Engineering an antibody Fv against a Pelomicrobium DUF2007 protein

The binder covers a mostly helical surface of a DUF2007 domain-containing protein from Pelomicrobium. One stretch offers leucines flanked by polar side chains, and another is crowded with acidic and basic residues.

Target sequence: MCPEYVELYRPIDVQELALIKLHLDARGIRFYVANENFGSLLPGTALGGMQLMVDRRDAARCAEILRDELGIQTPWQP

Starting Fv: VH: EVQLVESGGGLVQPGGSLRLSCAASGYTYSIRSMNWVRQAPGKGLEWMGWIHSYDNAIIYADSVKGRFTFSLDTSKSTAYLQMNSLRAEDTAVYYCARTGPYATLAYWGQGTLVTVSS VL: DIQMTQSPSSLSASVGDRVTITCKASQNILLGLAWYQQKPGKAPKALIYSASRLQSGVPYRFSGSGSGTDFTLTISSLQPEDFATYYCQQLGSLPFTFGQGTKVEIK

This is the structural model for those sequences.
């Protein structure tokens, strides 16, 4: 079944992203981060930040992990 | 207001077992995670690990792996620490803690003392 | 495991002094460092998250700095209530290890 990726959260900085990756990787949850590498190519620009993308089927689970383990409130709603 | 309350500490002989409880209150949702930290008398803090019950993601520090078990009853918002094969070096105050910003432990219980002695 | 080494192990200071505590990680942890204060008989209290950000309700005389492997907690003007033991904790890699602590005592 093909995943349908949705934007769950926009990490504030690289440390927050590193923690998110650590916690999602510990569970084998598929994700990718849009614009992760473009930040290094366009430093200091007003371009959009990184976007945490997860499978829609995992979004509620990921939102709870981020809330409970990292103190992150996500804007995502089902 | 958020509160964490540990209980179940006491005196136990080497090789014995003990179960600690950590009851959480003041949340508007059922908690699904807990960290455990211990501190031997006059010593520093030792992170023992965490549990997230949603997907049974449990991490133990090497010092306790295989002897201690974390569990969590979400319906009671209570975490448990089962300690088996206790040793004198397990004598410590045991804290439960929950994360705040950037996984920093922002909420702590008062601690419960476990003494392992003949 | 990442080892966290605090310096000094203890220090004596007077009210009003500037106090600096350092913490070194055995590996790069980016900004994944927290500072805690613990008074005798009490649970630790979070002071600083993400190396330099003040936890809610913490006085501005506390500040944190550093990245990578070298981190510093500074108390700009020590107050009577600041005599305590201070711990760093790394949050860059599991397991999330603490430093051994720095005791700040009244001179």
């Amino acid at each position: 079944m093909c995943p349908e990726y949705v934007e769950l959260y926009r990490p504030i900085d690289v440390q927050e992203l590193a923690l998110i990756k650590l916690h999602l990787d510990a569970r084998g949850i598929r994700f990718y981060v849009a614009n992760e590498n473009f930040g290094s190519l366009l430093p200091g620009t007003a371009l959009g930040g990184m976007q945490l993308m997860v499978d829609r089927r995992d979004a509620a689970r990921c939102a709870e992990i981020l809330r409970d383990e990292l103190g992150i409130q996500t804007p995502w709603q089902p | 207001e958020v509160q964490l309350v540990e209980s179940g500490g006491g005196l136990v002989q080497p090789g014995g077992s003990l179960r600690l409880s950590c009851a959480a209150s003041g949340y508007t949702y059922s908690i699904r995670s807990m960290n455990w930290v211990r501190q031997a008398p006059g010593k520093g803090l030792e992170w023992m690990g965490w549990i997230h019950s949603y997907d049974n993601a449990i991490i133990y520090a090497d010092s306790v792996k295989g002897r201690f078990t974390f569990s969590l009853d979400t319906s009671k918002s209570t975490a448990y620490l089962q300690m088996n094969s206790l040793r004198a070096e397990d004598t410590a105050v045991y804290y439960c803690a929950r994360t705040g910003p950037y996984a920093t432990l922002a909420y702590w219980g008062q601690g419960t003392l476990v003494t392992v002695s003949s | 495991d990442i080892q966290m080494t605090q310096s000094p192990s203890s220090l004596s200071a007077s009210v009003g002094d500037r106090v600096t505590i350092t913490c070194k990680a055995s590996q790069n942890i980016l900004l994944g460092l927290a500072w805690y204060q613990q008074k005798p008989g009490k649970a630790p209290k979070a002071l600083i998250y993400s190396a330099s950000r003040l936890q809610s309700g913490v006085p501005y005389r506390f500040s944190g700095s550093g990245s990578g492997t070298d981190f510093t907690l500074t108390i700009s003007s020590l107050q009577p209530e600041d005599f305590a033991t201070y711990y760093c904790q790394q949050l860059g890699s599991l397991p999330f290890t603490f430093g051994q602590g720095t005791k700040v005592e009244i001179k």

H: marks the binder's heavy chain and L: its light chain, while target residues carry no prefix. Numbering runs sequentially along each chain and follows no antibody scheme. All structures and binding changes here are computed, not measured. Each candidate is built from and compared with the working design, the best so far.

Candidate 1. L:Gly32→Asp has a strongly negative predicted binding outlook. The glycine, in CDR-L1, hydrogen-bonds through its backbone to Gln15. With aspartate, the model finds no reliable way to dock the binder, perhaps because a side chain crowds this close approach. Glycine stays.

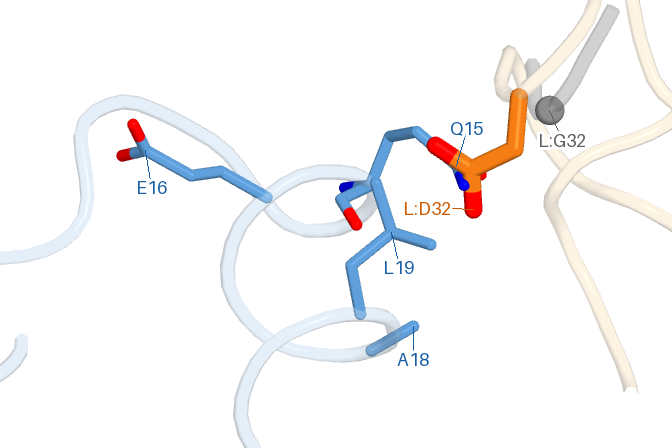
L:Gly32→Asp overlaid on the earlier pose near Gln15, Glu16, Ala18 and Leu19, with the old side chain gray, the new one orange and target residues blue. Throughout, dashed lines are the polar contacts of just the one model drawn; the description keeps to bonds found in a majority of the models.

Candidate 2. After H:Tyr29→Glu, the predicted affinity is higher. The CDR-H1 tyrosine rests against Arg67, whereas glutamate forms a salt bridge with it, a plausible source of the gain. Nearby, H:His52 gains contact with Asp68 and H:Thr99 loses packing on Glu69. This becomes the working design.

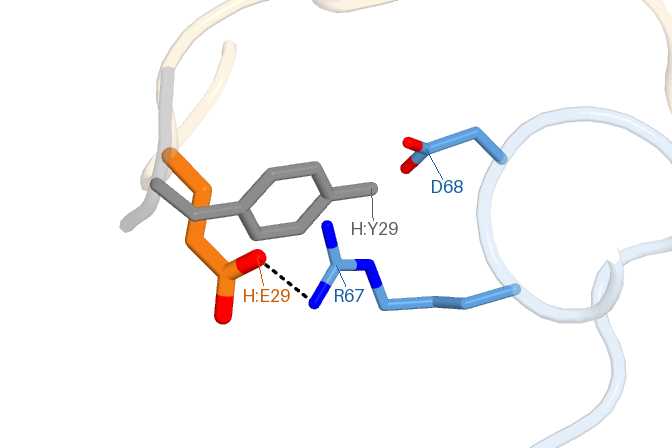
H:Tyr29→Glu beside Arg67 and Asp68.

Candidate 3. In our computational screen, L:Gly92→Asn with L:Leu94→Ile is predicted to strengthen binding. In CDR-L3, the glycine only grazes Leu22, while asparagine hydrogen-bonds to Gln15, amide to amide. Isoleucine does not steadily keep the leucine's contact with Leu22. The new bond may outweigh that loss, but neither edit is tested alone. Both are carried forward.

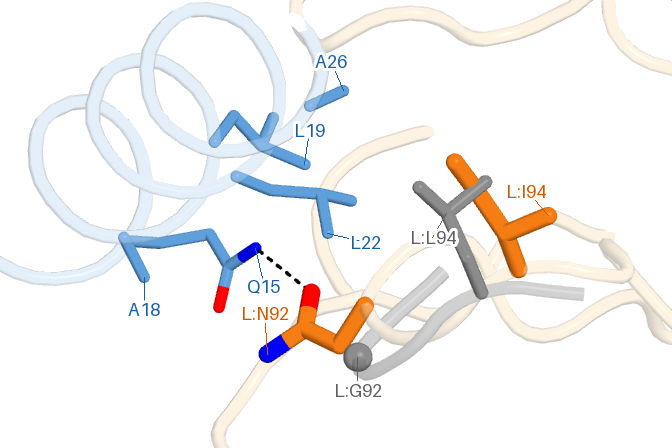
L:Gly92→Asn and L:Leu94→Ile with Gln15, Leu19 and Leu22.

Candidate 4. For H:Thr99→Tyr, the modelled binding outlook is strongly negative. This CDR-H3 threonine hydrogen-bonds to the target backbone at Asp68 and Glu69. Tyrosine yields no dependable complex, suggesting that its ring cannot fit where a short hydroxyl side chain does. Threonine is retained.

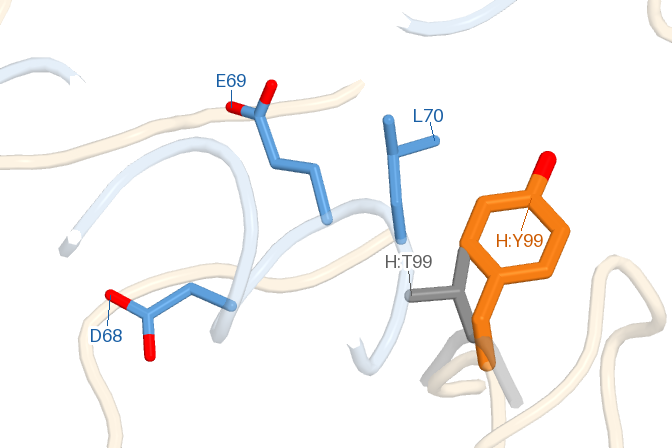
H:Thr99→Tyr overlaid on the earlier pose near Asp68, Glu69 and Leu70.

Candidate 5. After H:Ala103→Asn, the expected affinity is much lower. The CDR-H3 alanine lightly brushes Leu19, Glu69 and Leu70. Asparagine packs against Leu19 and hydrogen-bonds to His23, so the contacts alone do not explain the loss. Burying a polar amide among leucines may cost more than the bond repays. Alanine stays.

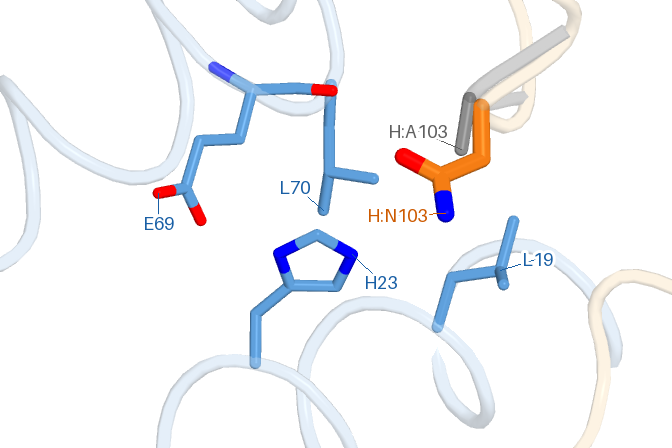
H:Ala103→Asn among Leu19, His23, Glu69 and Leu70.

Candidate 6. L:Leu31→Gly with L:Ser93→Tyr is predicted to weaken binding greatly. Glycine keeps the CDR-L1 backbone hydrogen bond to Gln15 but gives up the leucine's packing there. Tyrosine, like the serine, hardly reaches Leu22, and H:His52 loses contact with Ile65. Lost packing could be responsible, though the edits cannot be separated. Neither is kept.

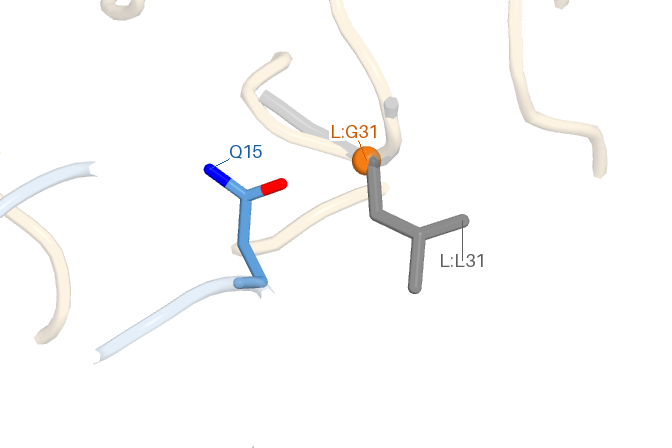
L:Leu31→Gly next to Gln15.

Candidate 7. H:Ala57→Phe has a positive predicted binding outlook. The CDR-H2 alanine touches Arg27, and the ring extends that contact to Ala26. Covering more of the helix apparently offsets the loss of H:Ser33's hydrogen bond to Asp68 and H:Asp55's packing on Arg27. The edit joins the working design.

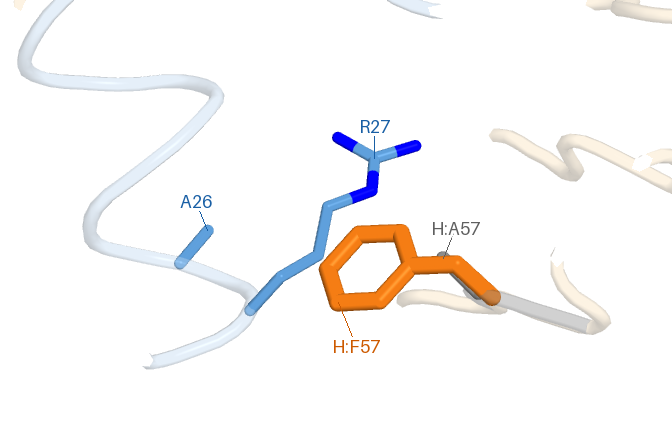
H:Ala57→Phe beside Ala26 and Arg27.

Candidate 8. After L:Leu91→Tyr, the computed affinity is lower. The CDR-L3 leucine skims Leu19 and Leu22, while tyrosine packs against Leu19. Some heavy-chain contacts improve, but H:Tyr102 loses its hydrogen bond to Asp13 and its packing on Asp13 and Gln15. The new ring may displace a more useful one. Leucine is retained.

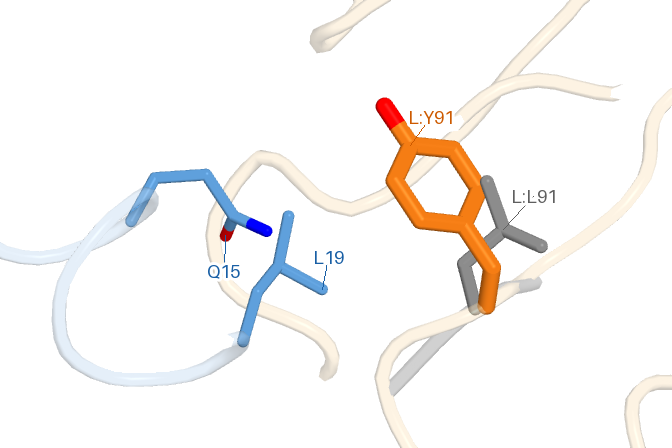
L:Leu91→Tyr near Gln15 and Leu19.

Candidate 9. In our screen, L:Leu31→Tyr is predicted to leave binding about the same. Tyrosine preserves both the packing and the backbone hydrogen bond at Gln15, and also reaches Val14. Either large side chain seems adequate to cover Gln15, with the extra contact adding little. Leucine stays.

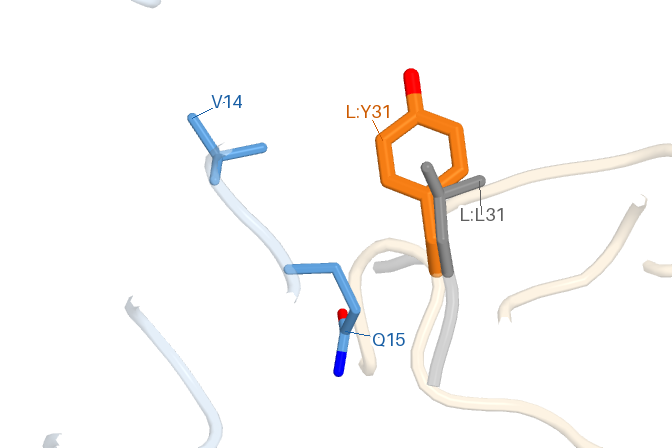
L:Leu31→Tyr with Val14 and Gln15.

Candidate 10. For H:Tyr54→Ile, the modelled binding outlook is roughly neutral. Both residues lie against Arg61 and Glu64, so this CDR-H2 position appears not to need a ring. The H:Glu29 salt bridge and H:His52's contacts with Arg27 and Ile65 drop out without evident penalty. The working design is unchanged.

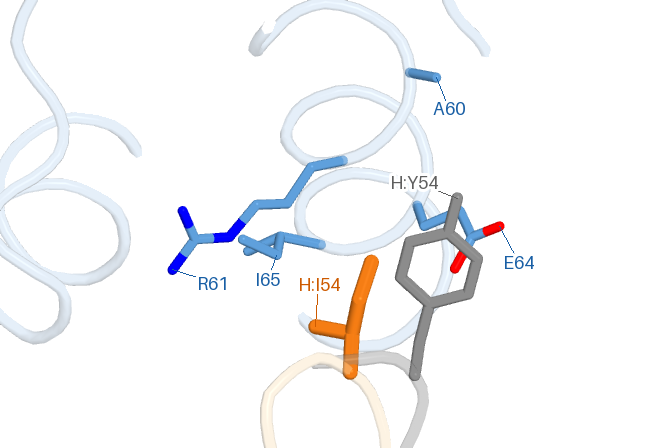
H:Tyr54→Ile near Arg61, Glu64 and Ile65.

Candidate 11. After H:Phe57→Trp, the predicted affinity is much lower. Tryptophan keeps the contacts with Ala26 and Arg27 and adds His23. However, H:Trp50 and H:Thr99 lose their hydrogen bonds to Glu69, and H:Asp55 its packing on Arg61. The larger ring probably pushes neighboring residues out of position. Phenylalanine stays.

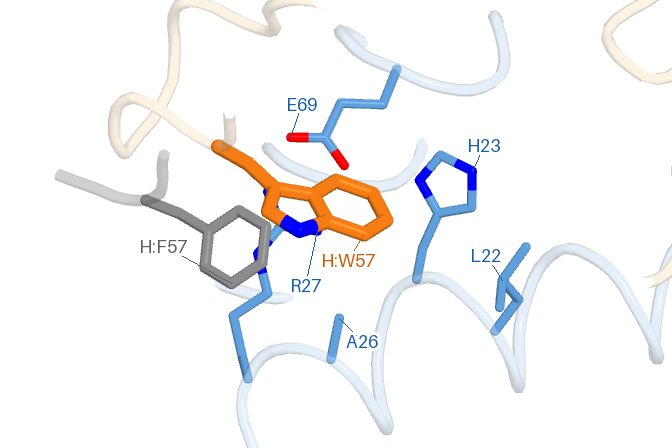
H:Phe57→Trp with His23, Ala26, Arg27 and Glu69.

Candidate 12. L:Gly32→Lys is predicted to weaken binding severely. Lysine reaches Ala18 and Leu19, but the backbone hydrogen bonds from L:Gly32 and L:Leu31 to Gln15 disappear, as do the H:Arg32 salt bridge to Asp68 and the H:Trp50 bond to Glu69. Since aspartate also fares badly, space is a likelier constraint than the sign of the charge. Glycine is kept.

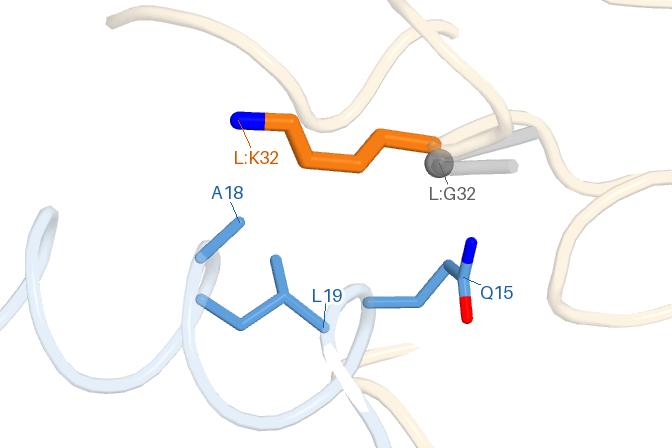
L:Gly32→Lys beside Gln15, Ala18 and Leu19.

Candidate 13. H:Tyr54→Glu with L:Ile29→Val has an approximately neutral predicted binding outlook. Glutamate gives up packing on Arg61 and sits against the like-charged Glu64, while valine, like isoleucine, scarcely meets Gln15. The salt bridges from H:Glu29 and H:Arg32 also vanish. These contacts do not explain why the prediction holds steady. Neither edit is adopted.

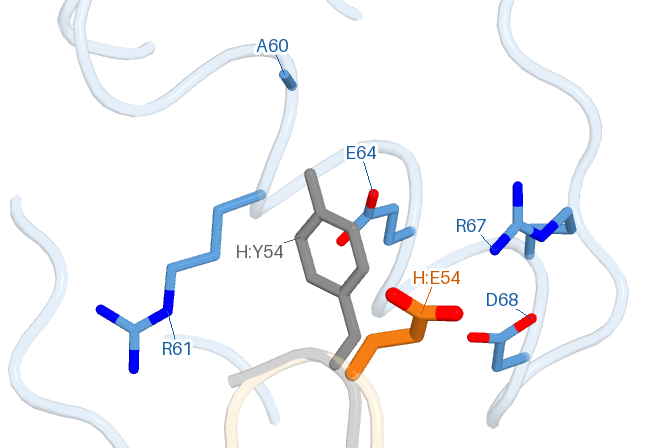
H:Tyr54→Glu near Arg61, Glu64, Arg67 and Asp68.

Candidate 14. After H:Phe57→Asp with H:Pro101→Ala, the expected affinity is far lower. Aspartate forms a salt bridge with Arg27 but leaves Ala26, and H:His52 loses its bond to Arg27. The proline has no consistent target contact, and alanine only grazes Leu70. Lost ring packing, a looser CDR-H3, or both could be responsible. Both edits are dropped.

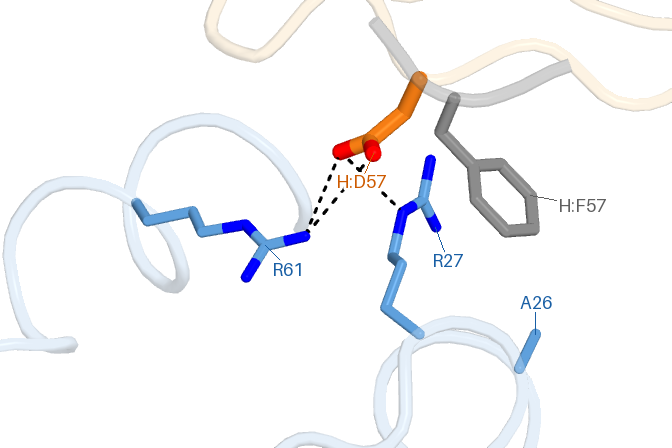
H:Phe57→Asp with Ala26, Arg27 and Arg61.

Candidate 15. In our screen, H:His52→Arg is predicted to weaken binding greatly. The CDR-H2 histidine hydrogen-bonds to Arg27 and Asp68 and nestles against Ile65, Asp68 and Glu69. With arginine, the binder docks differently, and the residue meets Ile12, Glu16 and the backbone of Leu70 and Gly71. The long cation probably cannot occupy the original site beside Arg27. Histidine stays.

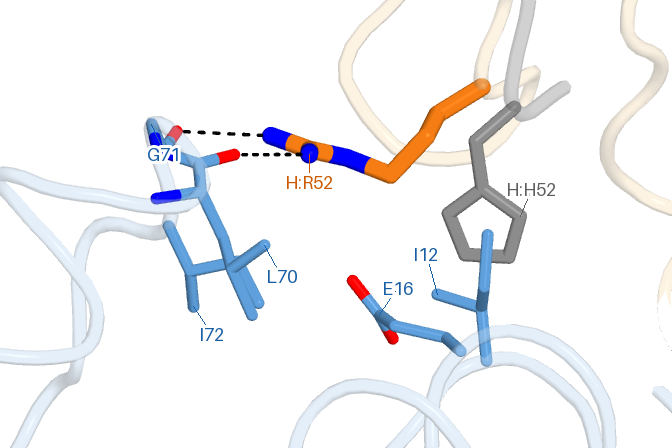
H:His52→Arg, with the old binder overlaid on the new pose, near Ile12, Glu16, Leu70 and Gly71.

Candidate 16. For H:Arg32→Ser, the modelled binding outlook is about neutral. The CDR-H1 arginine forms salt bridges with Glu64 and Asp68 but lies near the like-charged Arg67. Serine still touches Asp68 and hydrogen-bonds to it, while H:Glu29 loses its salt bridge. Relief of repulsion may balance the lost attraction. Arginine is retained.

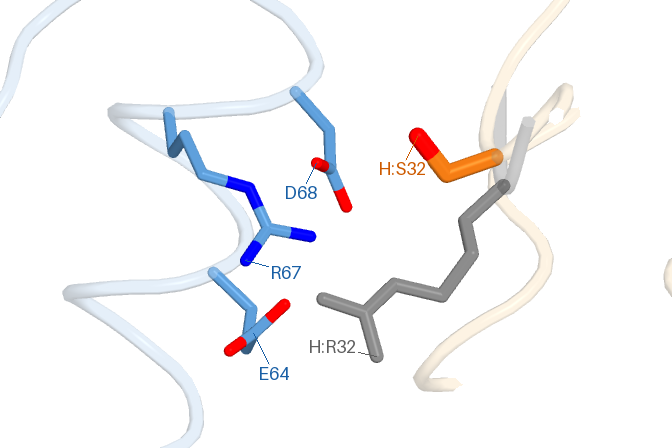
H:Arg32→Ser beside Glu64, Arg67 and Asp68.

The best design overall is candidate 7, which carries H:Tyr29→Glu, H:Ala57→Phe, L:Gly92→Asn and L:Leu94→Ile. It is predicted to bind far better than the starting Fv, with a confidently modelled interface in which L:Ile94 does rest on Leu22.

Final Fv: VH: EVQLVESGGGLVQPGGSLRLSCAASGYTESIRSMNWVRQAPGKGLEWMGWIHSYDNFIIYADSVKGRFTFSLDTSKSTAYLQMNSLRAEDTAVYYCARTGPYATLAYWGQGTLVTVSS VL: DIQMTQSPSSLSASVGDRVTITCKASQNILLGLAWYQQKPGKAPKALIYSASRLQSGVPYRFSGSGSGTDFTLTISSLQPEDFATYYCQQLNSIPFTFGQGTKVEIK

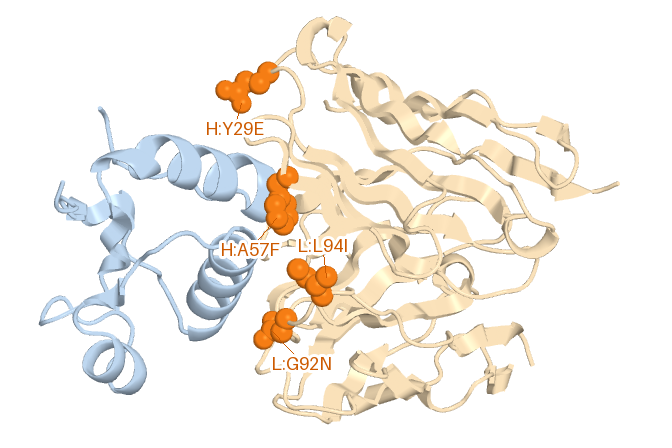
The final complex, with the target pale blue, the binder pale orange and side chains that differ from the start as orange spheres.

Against this target, the predictions favor a close fit around Gln15: glycine at L:32, a substantial side chain at L:31 and, on the evidence of a paired edit, asparagine at L:92. They favor keeping H:Tyr102 against Asp13 and Leu19, small nonpolar H:Ala103 beside the leucines, and hydrophobic L:Ile94 and L:Phe96 over Leu22. Around Arg27, Asp68 and Glu69, they favor the hydrogen bonds of H:Trp50, H:His52 and H:Thr99, with a phenylalanine-sized ring at H:57 covering Ala26 and Arg27.

The charged rim appears more forgiving. Glutamate at H:29 is favored opposite Arg67, although its salt bridge comes and goes, and H:32 and H:54 tolerate quite different side chains. The changes to avoid are charged side chains at L:32, arginine at H:52, asparagine at H:103, and oversized rings at H:57, H:99 or L:91. A new contact is seldom predicted to help when it disturbs the hydrogen bonds already in place.